Designing a minibinder against ribosomal protein bS20

The target is small ribosomal subunit protein bS20 from Chlamydiota.

Target sequence: MAEKEAKKKEKRSTAFKRDLQNRKKRADNRVFKSRVRTAIRRFEEVVAKNEQESVAETLSVVYALMDKGVKKGLYKLNMASRTKSRLAAKAARAK

Starting binder sequence: PLEAKVYTQLLQIRTRDLANTLRMFARSDGDGGPSLEEYADAIEARTRAVEVTTRELIKQIRREARENGHHHHH

Here is the predicted structure of the unmutated complex.
């Protein structure tokens, strides 16, 4: 009786630990994706305000984050390529 | 000149992007990462972007040189 309860509790503890790991991973990914959206917004604001001094810096931040997203498995390489190309085109048209 | 500086910075970003993509491919072992076709497409796109940006930079440098020549003496 007590040995069965201990083994049952041990199995539930292992499953519980795995569930906590999955929740942390999902939370980390949501934080990362939020960082990407914020970086893109700041780049687009800089371009819209014609702050030429900051265009290259803000674009570089987005490029670095897109690369990290690909390495983490969150983004496909082709999706990252399309996003980079779209933003770089905006930078080339900035006054 | 501002436009040449912008294209210089953009070329630096795009050149680094190509170099980073090549490094990622060279370090890949085929498991869990992008496919060979995805790498080929990415390298091709980045090579073309560097080529286009280089041409635009040279164009801006040449334009600035002509404008400076006309401004000082004709």
């Amino acid at each position: 009786m007590a040995e069965k309860e201990a083994k049952k509790k041990e199995k539930r503890s292992t499953a519980f630990k795995r569930d906590l790991q999955n929740r942390k991973k999902r939370a980390d990914n949501r934080v990362f994706k939020s960082r990407v959206r914020t970086a893109i917004r700041r780049f687009e604001e800089v371009v819209a305000k014609n702050e030429q001094e900051s265009v290259a810096e803000t674009l570089s931040v987005v490029y670095a984050l897109m690369d990290k997203g690909v390495k983490k498995g969150l983004y496909k390489l082709n999706m990252a390529s399309r996003t980079k190309s779209r933003l770089a085109a905006k930078a080339a048209r900035a006054k | 000149p501002l436009e040449a500086k912008v294209y210089t910075q953009l070329l630096q970003i795009r050149t680094r992007d190509l170099a980073n993509t090549l490094r990622m491919f060279a370090r890949s072992d085929g498991d869990g990462g992008p496919s060979l076709e995805e790498y080929a497409d990415a390298i091709e796109a980045r090579t073309r972007a560097v080529e286009v940006t280089t041409r635009e930079l040279i164009k801006q440098i040449r334009r600035e040189a002509r404008e400076n020549g006309h401004h000082h003496h004709h």

Every statement about binding rests on a prediction of the interface, with structures and outcomes alike computed rather than measured.

1. With the starting binder as the reference, what do Q9N in helix 1 and E38K and D41Q in helix 2 do? Result: The modelled interface deteriorates sharply, and the reference stays. Originally, Q9 rests against target A56, E38 grazes target K76, L77 and N78, and D41 grazes that same N78. The mutant has no reliable placement on the target. Removing two negative charges and adding a positive one near target K76 may be unfavorable, but no mutation is tested alone.

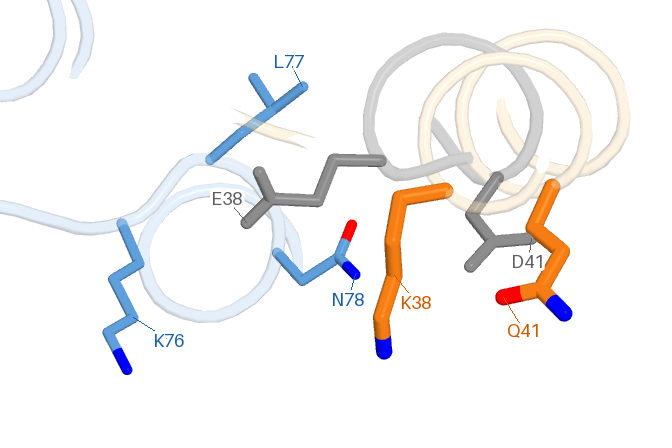
E38K and D41Q beside target K76, L77 and N78, with old side chains in gray, new ones in orange and target residues in blue. Here and below, any dashes link polar atoms that lie close in one sampled model; the text counts only contacts that most of the models share.

2. How does the binder fare with E3N in its opening loop and A42S in helix 2? Result: The modelled interface deteriorates, so neither mutation is kept. E3 has no stable partner, while N3 brushes target Q52. S42 retains alanine's packing against target L77 and adds a hydrogen bond to target S81. These small gains do not explain the decline.

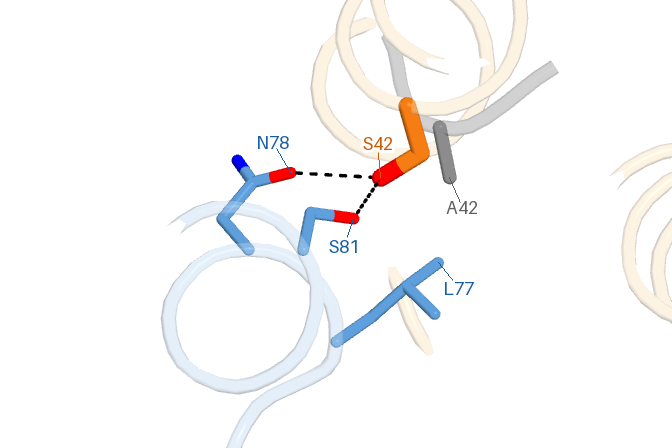
A42S with target L77, N78 and S81.

3. What if A42S comes instead with R14V in helix 1 and T53I in helix 2? Result: The modelled interface improves, and this design becomes the reference. I53 packs against target A92, where threonine had no lasting contact. V14, like the arginine, only skims the target, and S42 stays against target L77. Binder V6, L10 and A45 gain packing on target V55, A91 and S81, respectively. A larger nonpolar side chain at position 53 plausibly suits the target's alanine-rich helix, though the credit cannot be divided among the mutations.

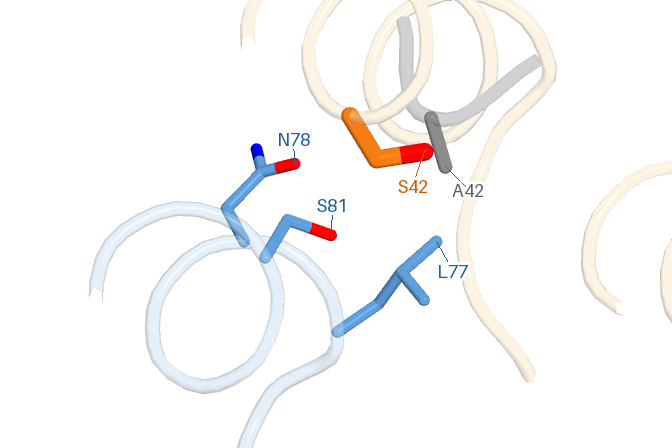
A42S alongside target L77, N78 and S81.

4. What follows from D17L alone, in helix 1? Result: The modelled interface deteriorates severely, and D17 is retained. The aspartate lies against target Y63 and K84 and forms a salt bridge with that lysine, despite the nearby negative charge of target D67. With leucine, no dependable binding arrangement emerges. The salt bridge probably matters more than any repulsion that leucine would relieve.

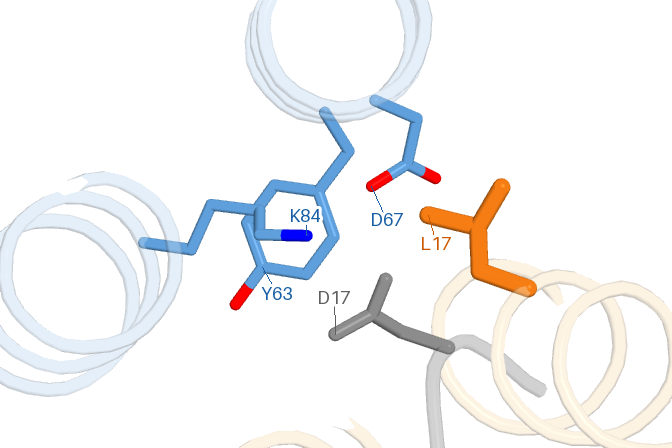
D17L among target Y63, D67 and K84.

5. How do E3D in the opening loop, I13E in helix 1 and E56D in helix 2 play out? Result: Together they make the modelled interface deteriorate, and all are dropped. D3 preserves a backbone hydrogen bond to target Q52. I13 packs against target A56, L59 and Y63, whereas E13 keeps only Y63 of these and packs on and hydrogen-bonds to target S60. The shorter D56 hardly reaches target A92, and binder V52 loses target A89 and R93. Placing a charge on a nonpolar patch is a likely cost, as is the looser packing of helix 2.

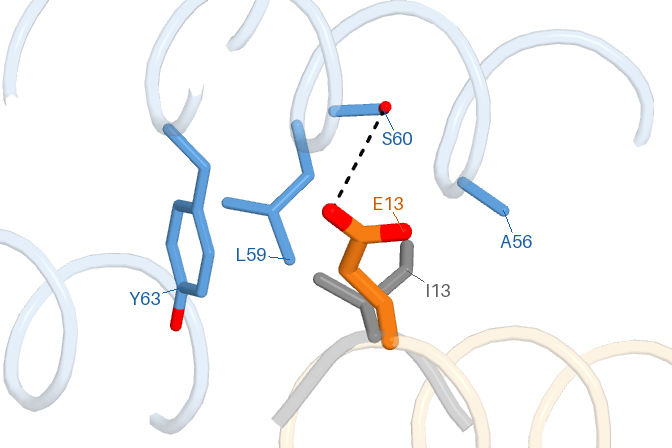
I13E with target A56, L59, S60 and Y63.

6. What does E3N do by itself on the current reference? Result: The modelled interface improves, and N3 is carried forward. It keeps glutamate's backbone hydrogen bond to target Q52 and adds another hydrogen bond to that residue. Nearby packing rearranges, with binder L10 moving from target A91 to V55 and A56. A neutral amide can both donate and accept hydrogen bonds, which may suit the glutamine. In design 2, N3 only brushed target Q52, so its value seems to depend on the rest of the binder.

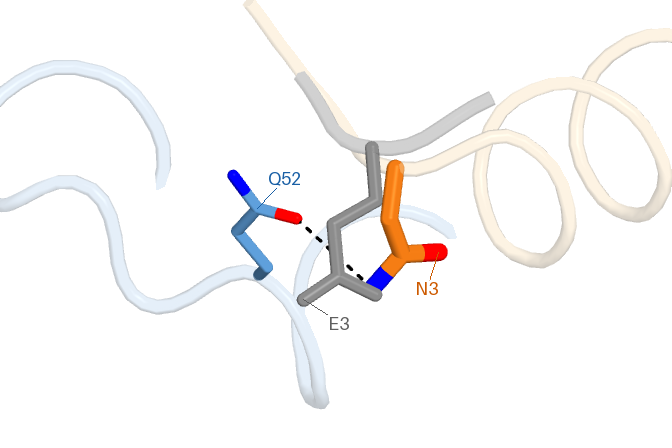
E3N next to target Q52.

7. Does shortening a helix 2 side chain through E38D matter? Result: The modelled interface is essentially unchanged, and the reference keeps E38. Both acids sit against target N78, and aspartate also hydrogen-bonds to it. That bond brings no evident benefit, perhaps because it merely replaces one with water.

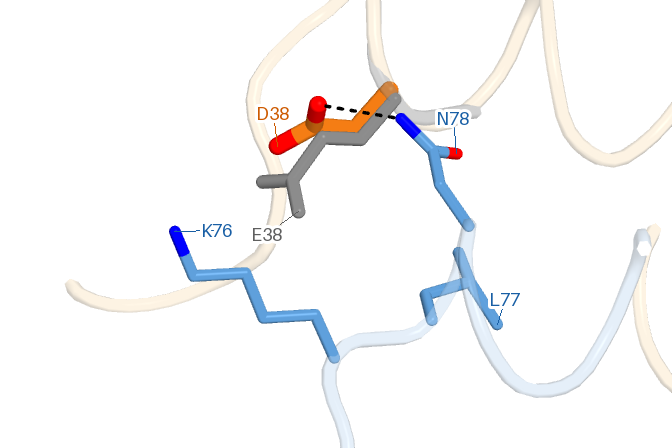
E38D near target K76, L77 and N78.

8. What comes of P1G at the binder's tip and V14A in helix 1? Result: The modelled interface holds steady, and neither mutation is adopted. Glycine makes the same backbone hydrogen bond to target Q52 as proline, while A14 gives up valine's contact with target Y63. Neither original side chain appears essential.

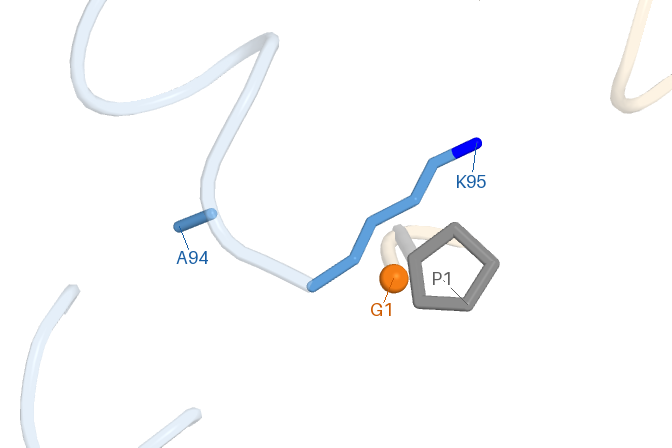
P1G with target A94 and K95.

9. How does the design respond to D17E in helix 1 and A45S in helix 2? Result: A large deterioration of the modelled interface follows, and the reference stands. E17 keeps the salt bridge to target K84 and stays by target Y63 and D67, but no longer packs against the lysine. S45 retains alanine's contacts with target S81 and S85 and adds target R82. Elsewhere, binder I13 loses target S60, and binder M24 loses target L77. Taken with D17L, this suggests that position 17 needs aspartate's length as well as its charge, although A45S could contribute.

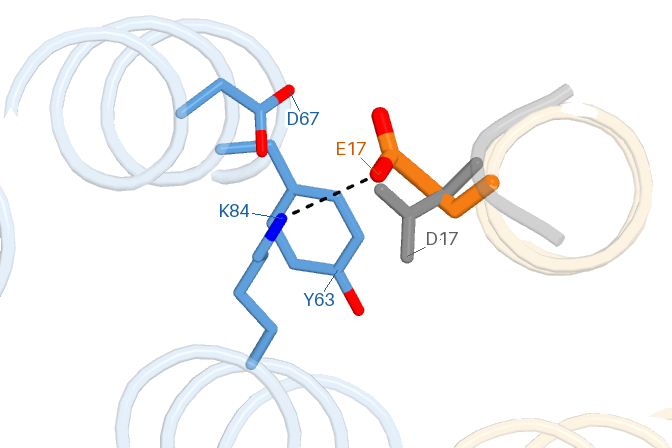
D17E beside target Y63, D67 and K84.

10. What happens with M24W in helix 1, P34Y in the connecting loop and Y39V in helix 2? Result: The modelled interface stays about level, and the reference is retained. All three original residues lean on target L77, but among their replacements only Y34 does. This nonpolar cluster seems tolerant, or the larger side chain at position 34 may compensate for the others.

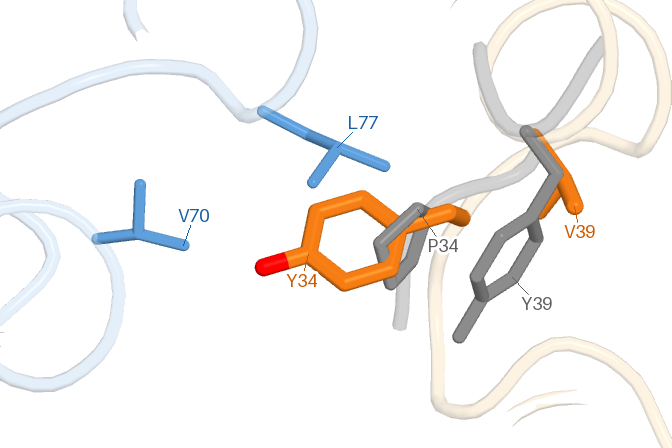
P34Y and Y39V with target V70 and L77.

11. What is the effect of L2S in the opening loop? Result: With serine the modelled interface deteriorates, so L2 stays. Leucine nestles against target Q52, V55 and A94, while serine finds no steady partner. Binder P1 and N3 also lose their backbone hydrogen bonds to target Q52, although binder L10 gains target A91. The bulky nonpolar side chain probably anchors the loop and positions its neighbors.

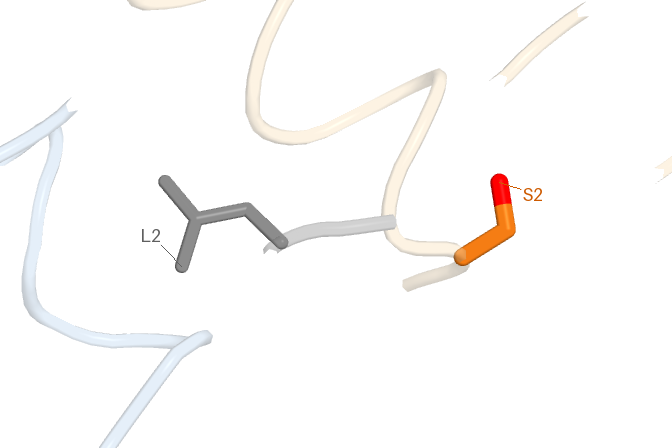
L2S, with the old binder laid onto the new pose and no target residue close enough to draw.

12. And what about P1K with L2A in that loop? Result: The modelled interface deteriorates here too, and both are discarded. A2 only grazes target Q52, K1 has no stable contact, and the backbone hydrogen bonds from binder positions 1 and 3 to target Q52 disappear. P1K may play a part, but the resemblance to L2S suggests that position 2 needs bulk, which alanine lacks despite being nonpolar.

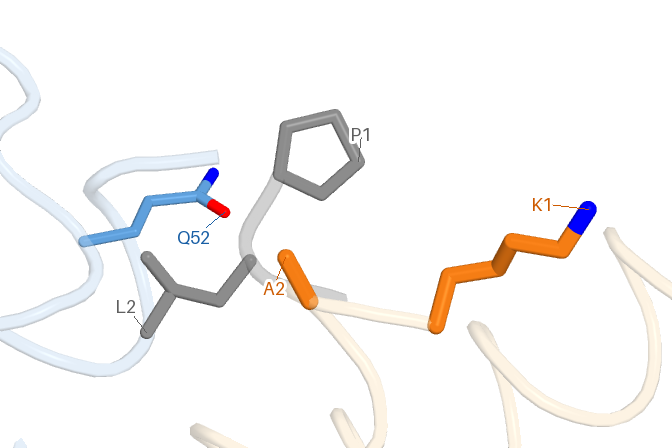
L2A and P1K near target Q52, with the old binder laid onto the new pose.

13. Where do Y7K in helix 1 and R46Q in helix 2 lead? Result: The pair improves the modelled interface and gives a new reference. K7 still packs against target A92 but lacks tyrosine's hydrogen bond to its backbone. R46 hydrogen-bonds to target S81 while holding a positive charge close to target K84, whereas neutral Q46 just skims target S81 and S85. Binder L2 and L10 shift their packing toward target A91. Relief of charge repulsion may outweigh the lost hydrogen bonds, though neither mutation is isolated.

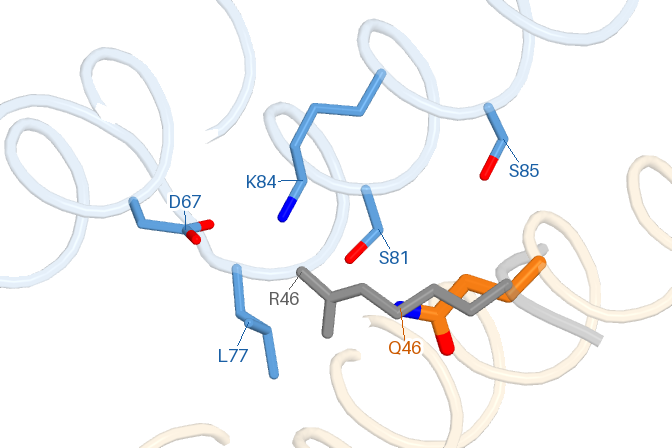
R46Q with target D67, L77, S81, K84 and S85.

14. What do E38D, S42Y and E56L, all in helix 2, bring? Result: The modelled interface deteriorates, and none is carried forward. D38 trades packing on target K76 and N78 for a hydrogen bond to the latter. Y42 stays in touch with target L77 and S81 and hydrogen-bonds to target K84, but loses serine's bond to the backbone of target N78. L56 keeps glutamate's partners, target A92 and R93, while binder V52 loses target A89 and R93. The bulky tyrosine may disturb how the helix lies, although the change at position 56 could also do so.

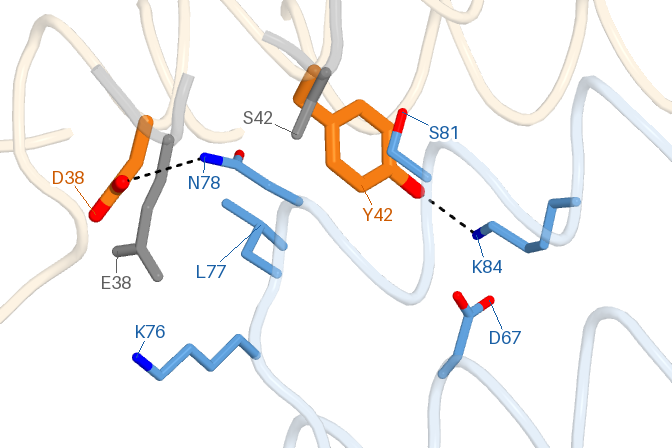
S42Y and E38D among target D67, K76, L77, N78, S81 and K84.

15. How does V6Q in helix 1 compare? Result: Little changes in the quality of the modelled interface, and V6 remains. Valine touches target Q52 and V55, while glutamine touches only the former. Binder N3 loses its hydrogen bonds to target Q52, and binder L2 moves onto that residue from target A91. This end of the binder appears to have more than one comparable arrangement.

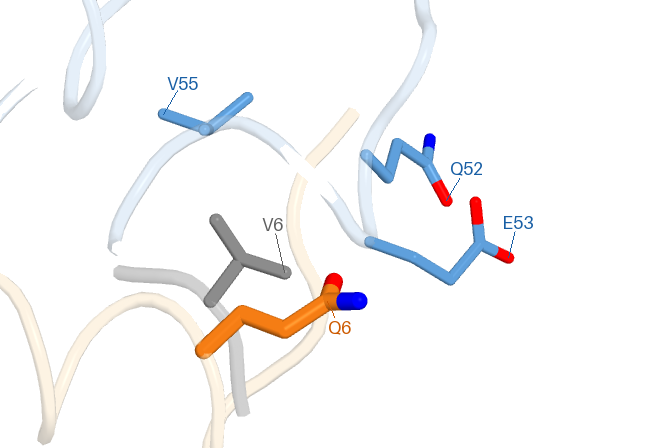
V6Q beside target Q52, E53 and V55.

16. What results from Q12A in helix 1 with D41E and S42A in helix 2? Result: The modelled interface comes out much the same, leaving the reference in place. Position 12 has no steady contact either way. E41 keeps aspartate's hydrogen bond to target N78, loses the packing there and gains a salt bridge with target R82. A42 stays against target L77 but gives up serine's hydrogen bonds to target N78 and S81. Gains and losses may cancel, or each may be small.

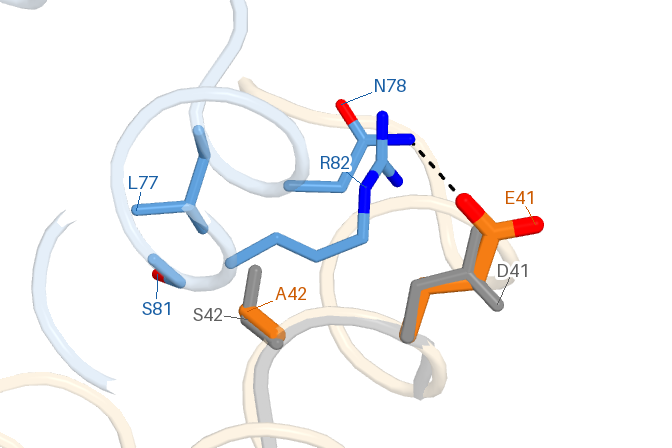
S42A and D41E with target L77, N78, S81 and R82.

The best design overall is design 13, which carries E3N, Y7K, R14V, A42S, R46Q and T53I. Its interface is confidently predicted, and is modelled as far better than that of the starting binder.

Final binder sequence: PLNAKVKTQLLQIVTRDLANTLRMFARSDGDGGPSLEEYADSIEAQTRAVEVITRELIKQIRREARENGHHHHH

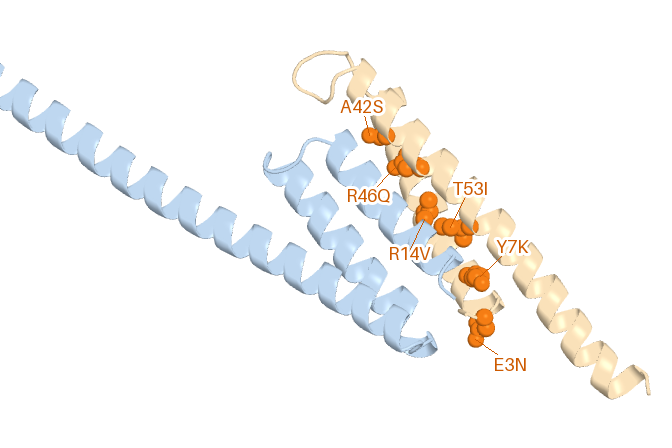
The whole final complex, with the target in pale blue, the binder in pale orange and side chains that differ from the start as orange spheres.

For this target, the predictions favor nonpolar packing supported by a few well-placed polar groups. The clearest preferences are a bulky nonpolar residue at binder position 2, near target V55, and aspartate at binder position 17, paired with target K84. Asparagine is favored at binder position 3 when it can hydrogen-bond to target Q52.

Evidence from combined mutations also favors nonpolar binder I13 against target A56, L59 and Y63, and binder L10, V52 and I53 along the target helix from A88 to R93. It points to a neutral residue at binder position 46, near target K84, and a small one at position 42, beside target L77. Binder positions 6, 14, 24, 34 and 39 appear more forgiving.

The predictions argue against shrinking binder L2 or replacing binder D17 and, less certainly, against a charge at position 13, bulk at position 42, or stripping the acids from positions 38 and 41. An added hydrogen bond does not reliably improve the modelled interface, especially when nonpolar packing is lost along the way.